Engineer: This site on the gammaproteobacterial DNA repair protein RadC mixes hydrophobic side chains with charged ones and exposed loop backbone. A binder has to cover the greasy parts without leaving polar groups buried and unpaired.

The target sequence is: MKLLSELSEQELIEEAKNILYKRMLNEGKELDSPKAVRDYLHLALGEEEREVFAVIFLNNRHQVIEFEKMFFGTIDSSAVYPREIAKAALKHNSAALIIAHNHPSGDMTPSNADKQITTRIVDAMGLLDIRVLDHFIVGNDSPYSFAEHGLL

The starting nanobody is: QVQLVESGGGLVQAGASLRLSCAASGSFDINRIQSMGWYRQAPGKQRELVAAIYAFTGGTNYADSVKGRFTISRDRAKNMVYLQMNSLKPEDTAVYYCNFKFQGRGGLYDSWGQGTQVTVSS

Modelled complex:
Amino acid sequence: MKLLSELSEQELIEEAKNILYKRMLNEGKELDSPKAVRDYLHLALGEEEREVFAVIFLNNRHQVIEFEKMFFGTIDSSAVYPREIAKAALKHNSAALIIAHNHPSGDMTPSNADKQITTRIVDAMGLLDIRVLDHFIVGNDSPYSFAEHGLL
Amino acid sequence: QVQLVESGGGLVQAGASLRLSCAASGSFDINRIQSMGWYRQAPGKQRELVAAIYAFTGGTNYADSVKGRFTISRDRAKNMVYLQMNSLKPEDTAVYYCNFKFQGRGGLYDSWGQGTQVTVSS
């Protein structure tokens, strides 16, 4: 392992992402820290120069299985496909999801498109008995939670 | 099916306090609870959100008209939801409904209590 003084800025960011991911994994235990999720998503999506839609997959006991960046580009054009989320969830044997995307502008205000795709995903996952726990928007500050604002 | 039973309503004078309780009983999957909360409906008005707790984050949301006066809380072990109502005003007069939101097949659905009357006289 290199000394901290020997790491590039990008290498430091990647190490920080790894540390935050391990915190979110919670040693394989139930995910019980919304702060851990917010911290990871903020760093993992915060430097993306384009919109990125990502999913945290969880099992029925709310243990984190996997994190995937799934769609890239403007989501206000409906470029997010619930069918692909369902395929990945079934591949992972997932019972619950946390969905997230960034706004490169830094403004975390949900668009109408963001609200519409969230409803579509919740409805689609519900038919498969997969829960959507929250939708986070990543921007310049602590990630915005749809659930806390009554949108989910 | 879940059954929600409210208690704690009544007639009080302006400035008084009340504490509403909601007990959830019956058959339901606790992992499917999305949120728990209180709504109210005054005569001639639509039902409006008063306060909610979101199951995953534990975050709370309050109507602007009650911020700083009302506090929602829960007892996760007992499936209880509480609304502490302080500094009550005549405009708080309404029927208060306990609400649990669940994720089920085909999306979100609400379960409602029967409601408890709160009347605040001047």
């Amino acid at each position: 392992m290199k000394l901290l003084s020997e790491l590039s800025e990008q290498e430091l960011i990647e190490e920080a992402k790894n540390i935050l991911y391990k915190r979110m994994l919670n040693e394989g235990k139930e995910l019980d820290s919304p702060k851990a999720v917010r911290d990871y998503l903020h760093l993992a999506l915060g430097e993306e120069e384009r919109e990125v839609f990502a999913v945290i997959f969880l099992n029925n006991r709310h243990q984190v299985i996997e994190f995937e960046k799934m769609f890239f580009g403007t989501i206000d054009s409906s470029a997010v496909y619930p069918r692909e989320i369902a395929k990945a969830a079934l591949k992972h044997n997932s019972a619950a999801l946390i969905i997230a995307h960034n706004h490169p502008s830094g403004d975390m205000t949900p668009s109408n498109a963001d609200k519409q795709i969230t409803t579509r995903i919740v409805d689609a996952m519900g038919l498969l008995d997969i829960r959507v726990l929250d939708h986070f928007i990543v921007g310049n500050d602590s990630p915005y939670s749809f659930a806390e604002h009554g949108l989910l | 099916q879940v059954q929600l039973v409210e208690s704690g309503g009544g007639l009080v004078q302006a400035g008084a306090s009340l504490r509403l309780s909601c007990a959830a009983s019956g058959s339901f999957d606790i992992n499917r609870i999305q949120s728990m909360g209180w709504y109210r409906q005054a005569p001639g008005k639509q039902r409006e959100l008063v306060a909610a707790i979101y199951a995953f984050t534990g975050g709370t949301n309050y109507a602007d008209s009650v911020k700083g006066r009302f506090t929602i809380s829960r007892d996760r072990a007992k499936n209880m939801v509480y609304l502490q109502m302080n500094s009550l005003k005549p405009e708080d007069t309404a029927v208060y409904y306990c609400n649990f939101k669940f994720q089920g097949r085909g999306g979100l659905y609400d379960s409602w209590g029967q409601g408890t009357q709160v009347t605040v006289s001047s």

Analyst: All structures and outcomes here are computed, and none has experimental support. Numbering runs sequentially along each chain and follows no antibody scheme. Each design is compared with the baseline, meaning the best design so far.

Engineer: What do F56→H and G59→R, both in the binder's CDR2, do to complex formation?

Analyst: It is predicted to be disfavoured. In the baseline, binder F56 rests against the target's hydrophobic L31, I98, L133 and F136, while binder G59 only grazes target E148. The new design has no reliable pose. Polar histidine may suit that patch poorly, or arginine may be too bulky, but the pair cannot separate these effects.

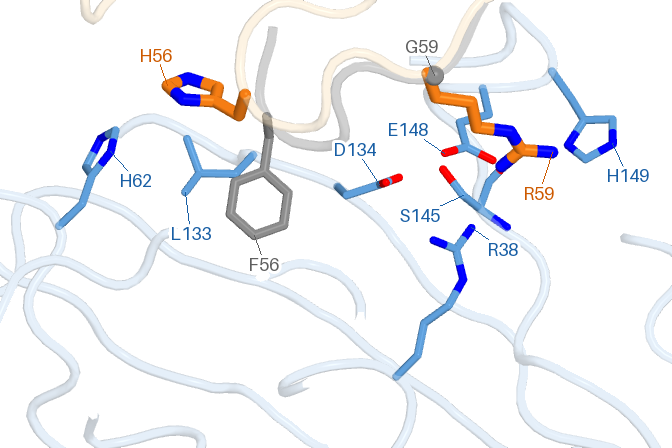
F56→H and G59→R are laid onto the earlier design's pose, with old side chains gray, new ones orange and target residues, including H62, L133 and E148, blue. Only one of the repeated predictions is pictured each time, with dashes for its possible hydrogen bonds; the text goes by what most predictions agree on, which may be fewer bonds.

Engineer: Is L108→R in CDR3 a favourable replacement?

Analyst: It is predicted to be neutral, so the baseline stays. The leucine lies against target L152. Arginine keeps that contact, reaches target V122, and hydrogen-bonds to target T119 and the L151 backbone. Binder Y54 and Q103 gain contacts too. The cost of partly burying a charge may offset these additions.

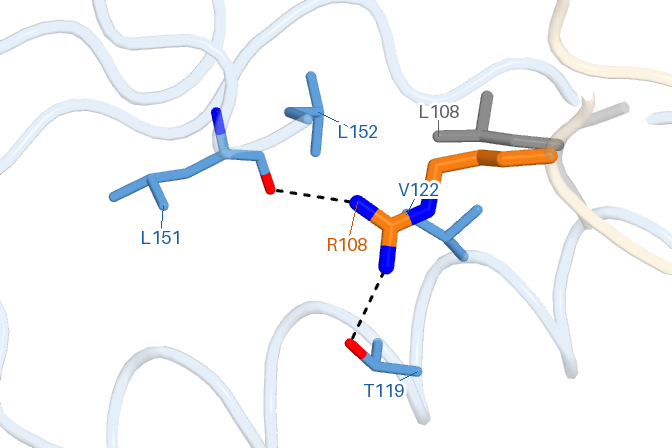
L108→R is shown with target T119, V122, L151 and L152.

Engineer: What does T57→N in CDR2 do to affinity?

Analyst: It reduces predicted affinity. Binder T57 touches target P34 and E148 and hydrogen-bonds to the latter, whereas the asparagine design cannot be placed with confidence. Asparagine can also form hydrogen bonds, so threonine's methyl group and branched shape may be what matters.

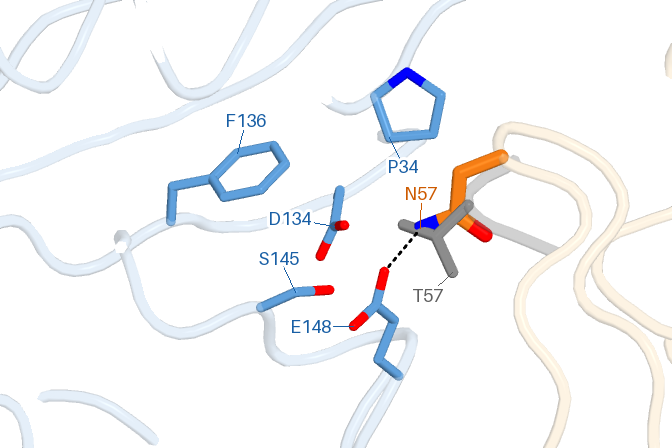
T57→N is shown with target P34, D134, F136 and E148.

Engineer: Do Y54→D in CDR2 and G106→T in CDR3 tighten or loosen the complex?

Analyst: They loosen the modelled complex. Binder Y54 covers target A147, E148 and G150, and binder G106 skims target D123, G126 and L127. No dependable pose emerges afterwards. Aspartate could be repelled by target E148, and threonine could strain a loop shaped around glycine.

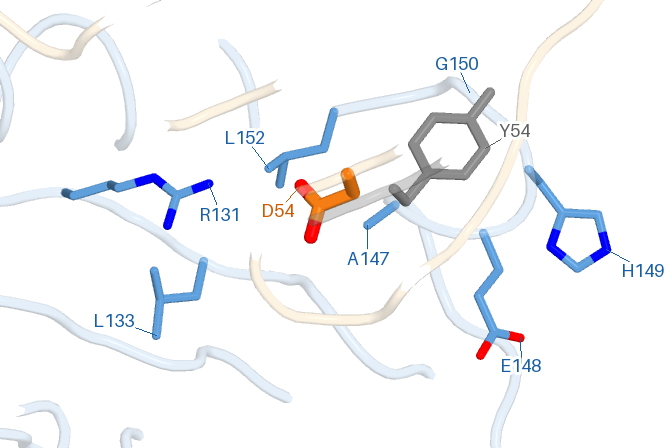
Y54→D is shown with target A147, E148, H149 and G150.

Engineer: How does R105→N in CDR3 affect complex formation?

Analyst: It is predicted to leave it about the same, and the baseline stands. Binder R105 makes a salt bridge with target D129, while asparagine only brushes target G126 and D129. Binder Y54 also loses touch with target G150. The bridge apparently contributes little, as is common for ion pairs that compete with water.

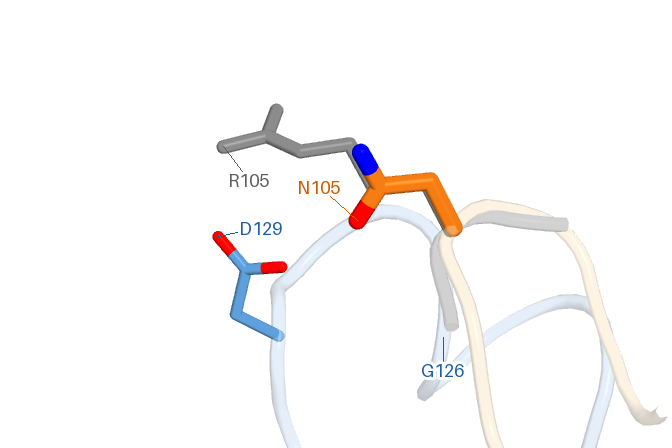
R105→N is shown with target G126 and D129.

Engineer: Are G104→S and R105→E, in the same loop, favourable together?

Analyst: No, they are predicted to be unfavourable. Binder G104 has only a glancing contact with target G126, beside the salt bridge, and the new design's placement is uncertain. Since merely losing the bridge is tolerated, likelier causes are repulsion between glutamate and target D129, or the loss of glycine's flexibility.

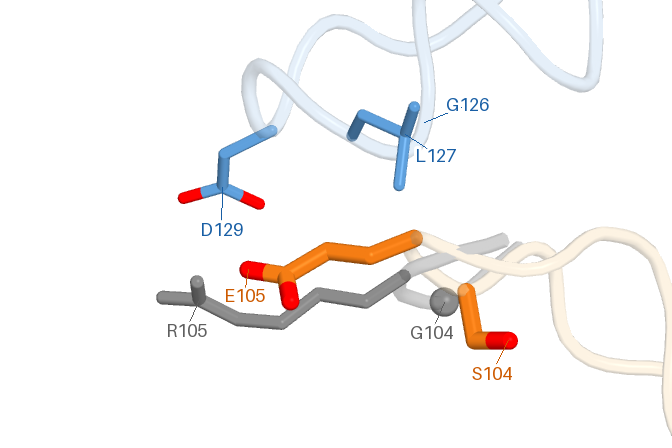
G104→S and R105→E are shown with target G126, L127 and D129.

Engineer: What happens to affinity with G59→N alone?

Analyst: Predicted affinity falls. This CDR2 glycine hardly meets target E148, and the asparagine design gives no trustworthy pose, so contacts do not explain the result. The position may need glycine's small size or backbone freedom.

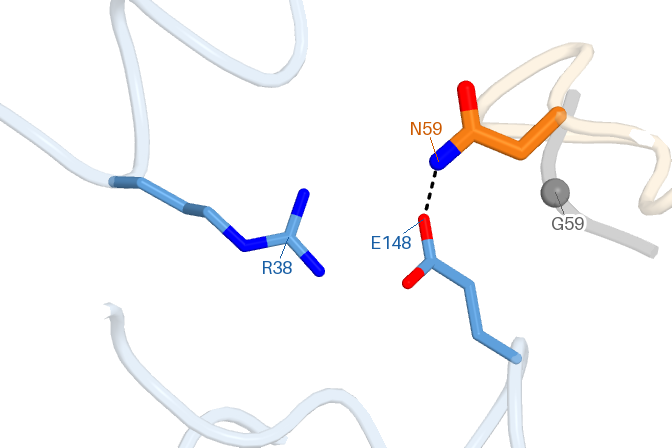
G59→N is shown with target R38 and E148.

Engineer: Is the complex tighter or looser with N31→S in CDR1 and R105→V in CDR3?

Analyst: Neither; the modelled complex is about as tight, so they are not kept. Binder position 31 hydrogen-bonds to target R131 through its own backbone, which serine preserves. Valine gives up the salt bridge and scarcely reaches target G126 and L127. Elsewhere, binder F56 picks up target D134 and binder Y54 loses target G150. Again the bridge looks dispensable.

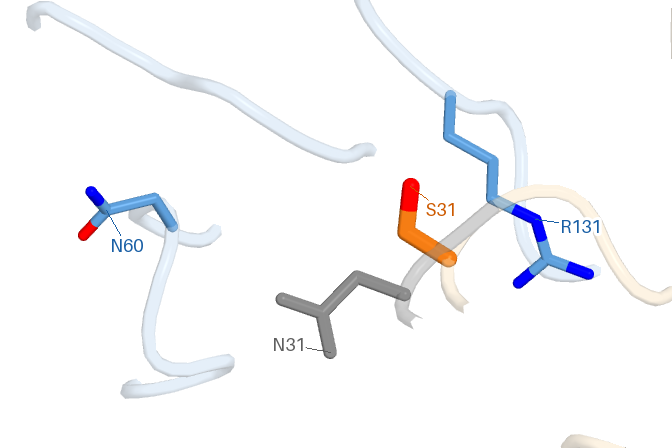
N31→S is shown with target N60 and R131.

Engineer: What is the outcome for complex formation with F56→N and T57→R in CDR2?

Analyst: It is predicted to be disfavoured. Binder F56 on the hydrophobic patch and binder T57 against target P34 and E148 are both replaced, and no convincing pose remains. Asparagine offers little nonpolar surface, and arginine may not fit where threonine sits. Either could be responsible.

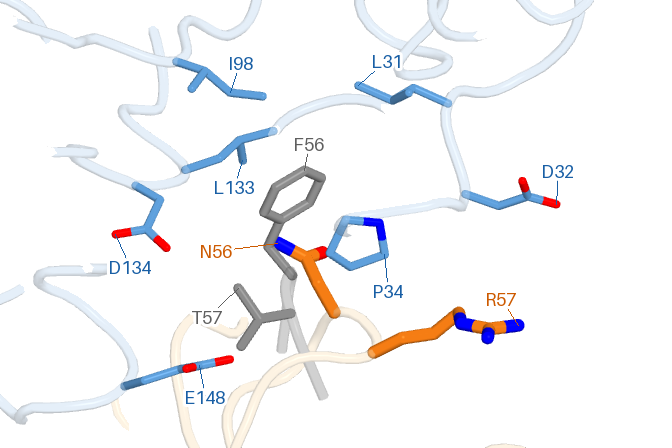
F56→N and T57→R are laid onto the earlier design's pose, with target L31, P34, I98, L133 and E148.

Engineer: Is R32→W in CDR1, with F56→V in CDR2, favourable for binding?

Analyst: No, the prediction is unfavourable, and the starting design remains the baseline. Binder R32 forms a salt bridge with target D129 but lies near the like charge of target R131. The new pose is too uncertain to read. Valine may be too short to span phenylalanine's patch, though this pair cannot assign the blame.

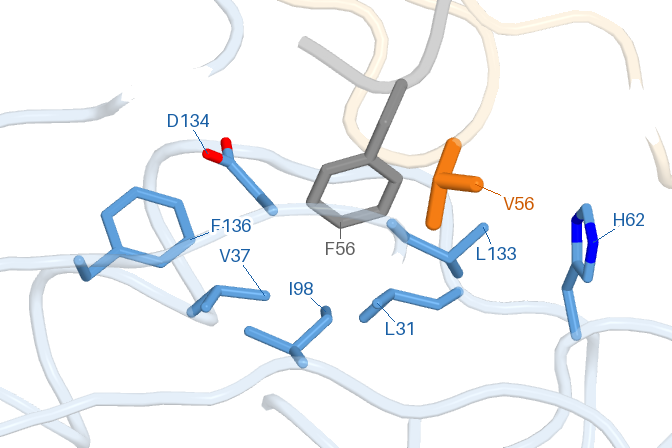
F56→V is shown with target L31, I98, L133 and F136.

Engineer: What do N31→Q and R32→Y in CDR1 do to affinity?

Analyst: They raise predicted affinity, and this design becomes the baseline. Binder Q31 keeps the backbone hydrogen bond to target R131, packs against that residue and adds a hydrogen bond to the backbone of target N60. Binder Y32 gives up the bridge to target D129 and leans on target R131. Binder Y54 loses target G150. Exchanging repulsion for packing plausibly helps, but so might glutamine's longer reach.

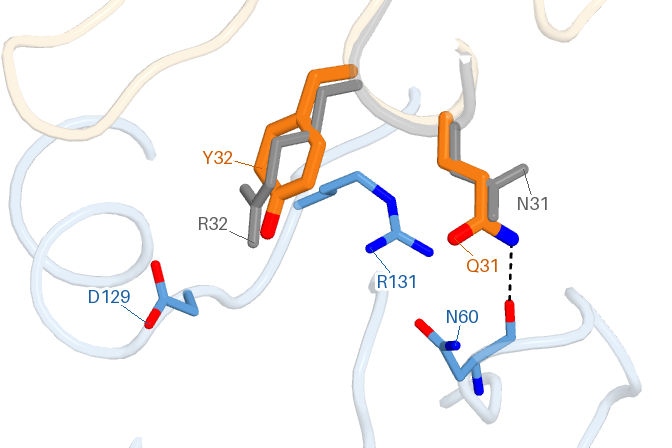
N31→Q and R32→Y are shown with target N60, D129 and R131.

Engineer: On that baseline, do Y32→W in CDR1 and Y54→V in CDR2 tighten or loosen the complex?

Analyst: They tighten the modelled complex greatly, and both carry forward. Binder W32 spans target D129 as well as R131, while binder V54 keeps tyrosine's contacts with target A147 and E148. Binder Q34 now meets target L133, binder S35 hydrogen-bonds to the backbone of target L152, and the binder's framework L49 reaches target H149. Binder Q31 loses its hydrogen bonds, and binder Q34 loses its bond to target L152.

A broader ring in one place and less bulk in another may let the binder settle differently, though neither replacement is isolated. Tryptophan's presence here also suggests that F56→V was the problem in the earlier pairing.

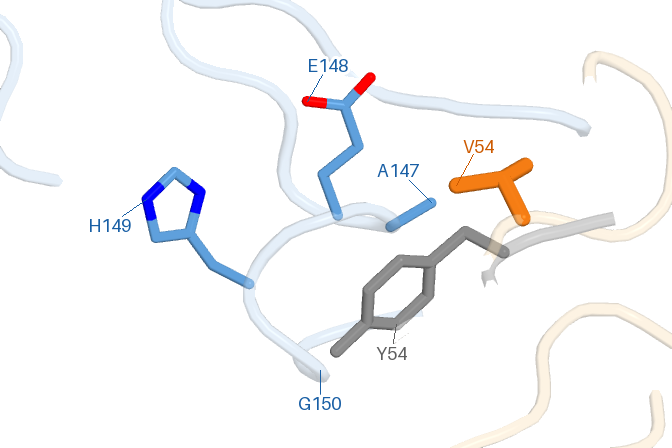
Y54→V is shown with target A147, E148, H149 and G150.

Engineer: How does complex formation respond to F56→Y in CDR2?

Analyst: It is predicted to be essentially unaffected, so phenylalanine stays. In this baseline, binder F56 contacts target L31, H62, I98 and L133. Tyrosine loses target H62, keeps the rest, and both touches and hydrogen-bonds to target D134. The ring seems to do the work, with the new bond perhaps only repaying the hydroxyl's removal from water.

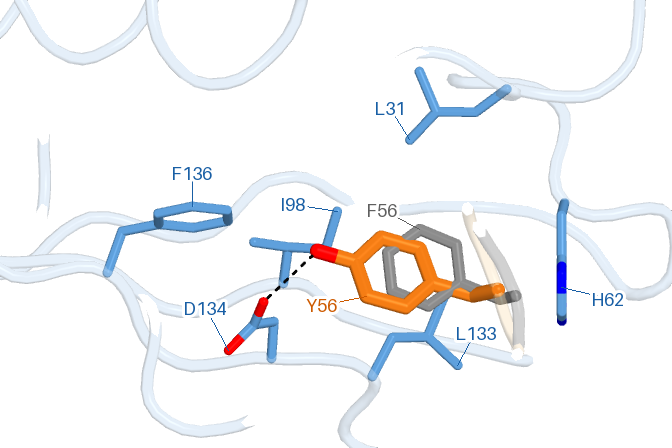
F56→Y is shown with target L31, H62, I98, L133 and D134.

Engineer: Are G59→Y in CDR2 and R105→K in CDR3 a favourable pair?

Analyst: No, they are predicted to be unfavourable and are dropped. Tyrosine presses on target E148, which glycine barely reaches, but lysine has no lasting contact in place of the bridge to target D129. Binder Q31 and Q34 recover their earlier hydrogen bonds, while the newly gained contacts of binder Q34, S35 and L49 disappear. Given the earlier results at both positions, tyrosine disturbing the fit is the likelier cause, though that is an inference.

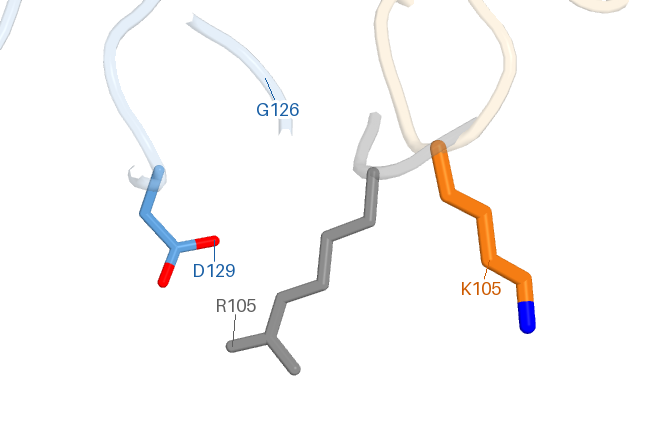
R105→K is shown with target G126 and D129.

Engineer: What does Q34→V in CDR1 do to affinity?

Analyst: It raises predicted affinity and is kept. Binder Q34 lies against target L133 and L152 and hydrogen-bonds to the backbone of the former. Valine retains only the contact with target L152, and binder A52 now meets target E148. A compact nonpolar side chain probably costs less to bury beside leucine than a flexible amide does.

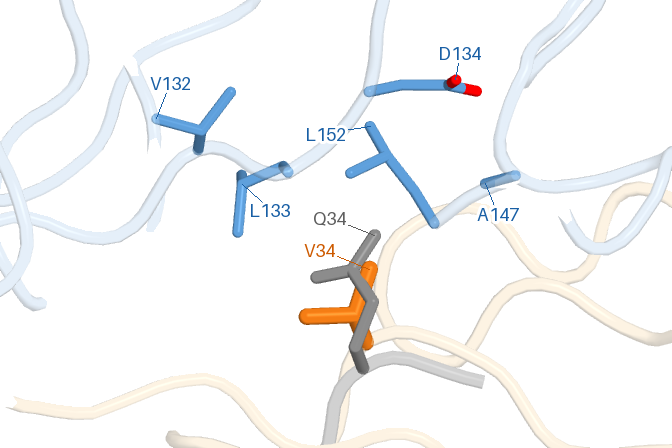
Q34→V is shown with target V132, L133 and L152.

Engineer: Which design is best overall?

Analyst: That one, which carries N31→Q, R32→W, Q34→V and Y54→V relative to the start. Its predicted binding is far better, and its interface is modelled with confidence.

Its sequence is: QVQLVESGGGLVQAGASLRLSCAASGSFDIQWIVSMGWYRQAPGKQRELVAAIVAFTGGTNYADSVKGRFTISRDRAKNMVYLQMNSLKPEDTAVYYCNFKFQGRGGLYDSWGQGTQVTVSS

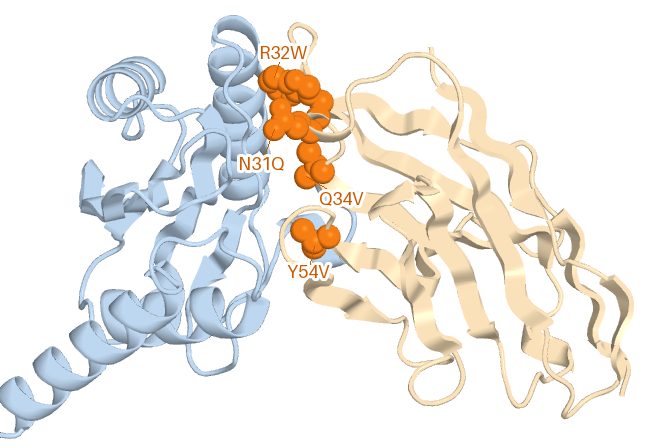
The whole final complex is shown with the target pale blue, the binder pale orange and side chains that differ from the start as orange spheres.

Engineer: What does this target want from a binder?

Analyst: The predictions favour phenylalanine or tyrosine at binder position 56, on the patch around target L31, I98 and L133, and threonine at binder 57, beside target P34. Over target R131, they favour binder Q31 with a broad, uncharged aromatic at 32. Valine suits binder 34, against target L152, and binder 54, against target A147 and E148. The support for binder positions 31, 32 and 54 comes only from paired replacements. Binder S35, N61, K101 and Q103 hydrogen-bond to target backbone, though no design tests them.

The predictions also favour keeping binder G59. With less certainty, they argue against small or polar replacements for the ring at binder 56, and against acidic side chains facing target D129 or E148. Binder 105 and 108 tolerate some change, and an added hydrogen bond does not by itself mean better predicted binding.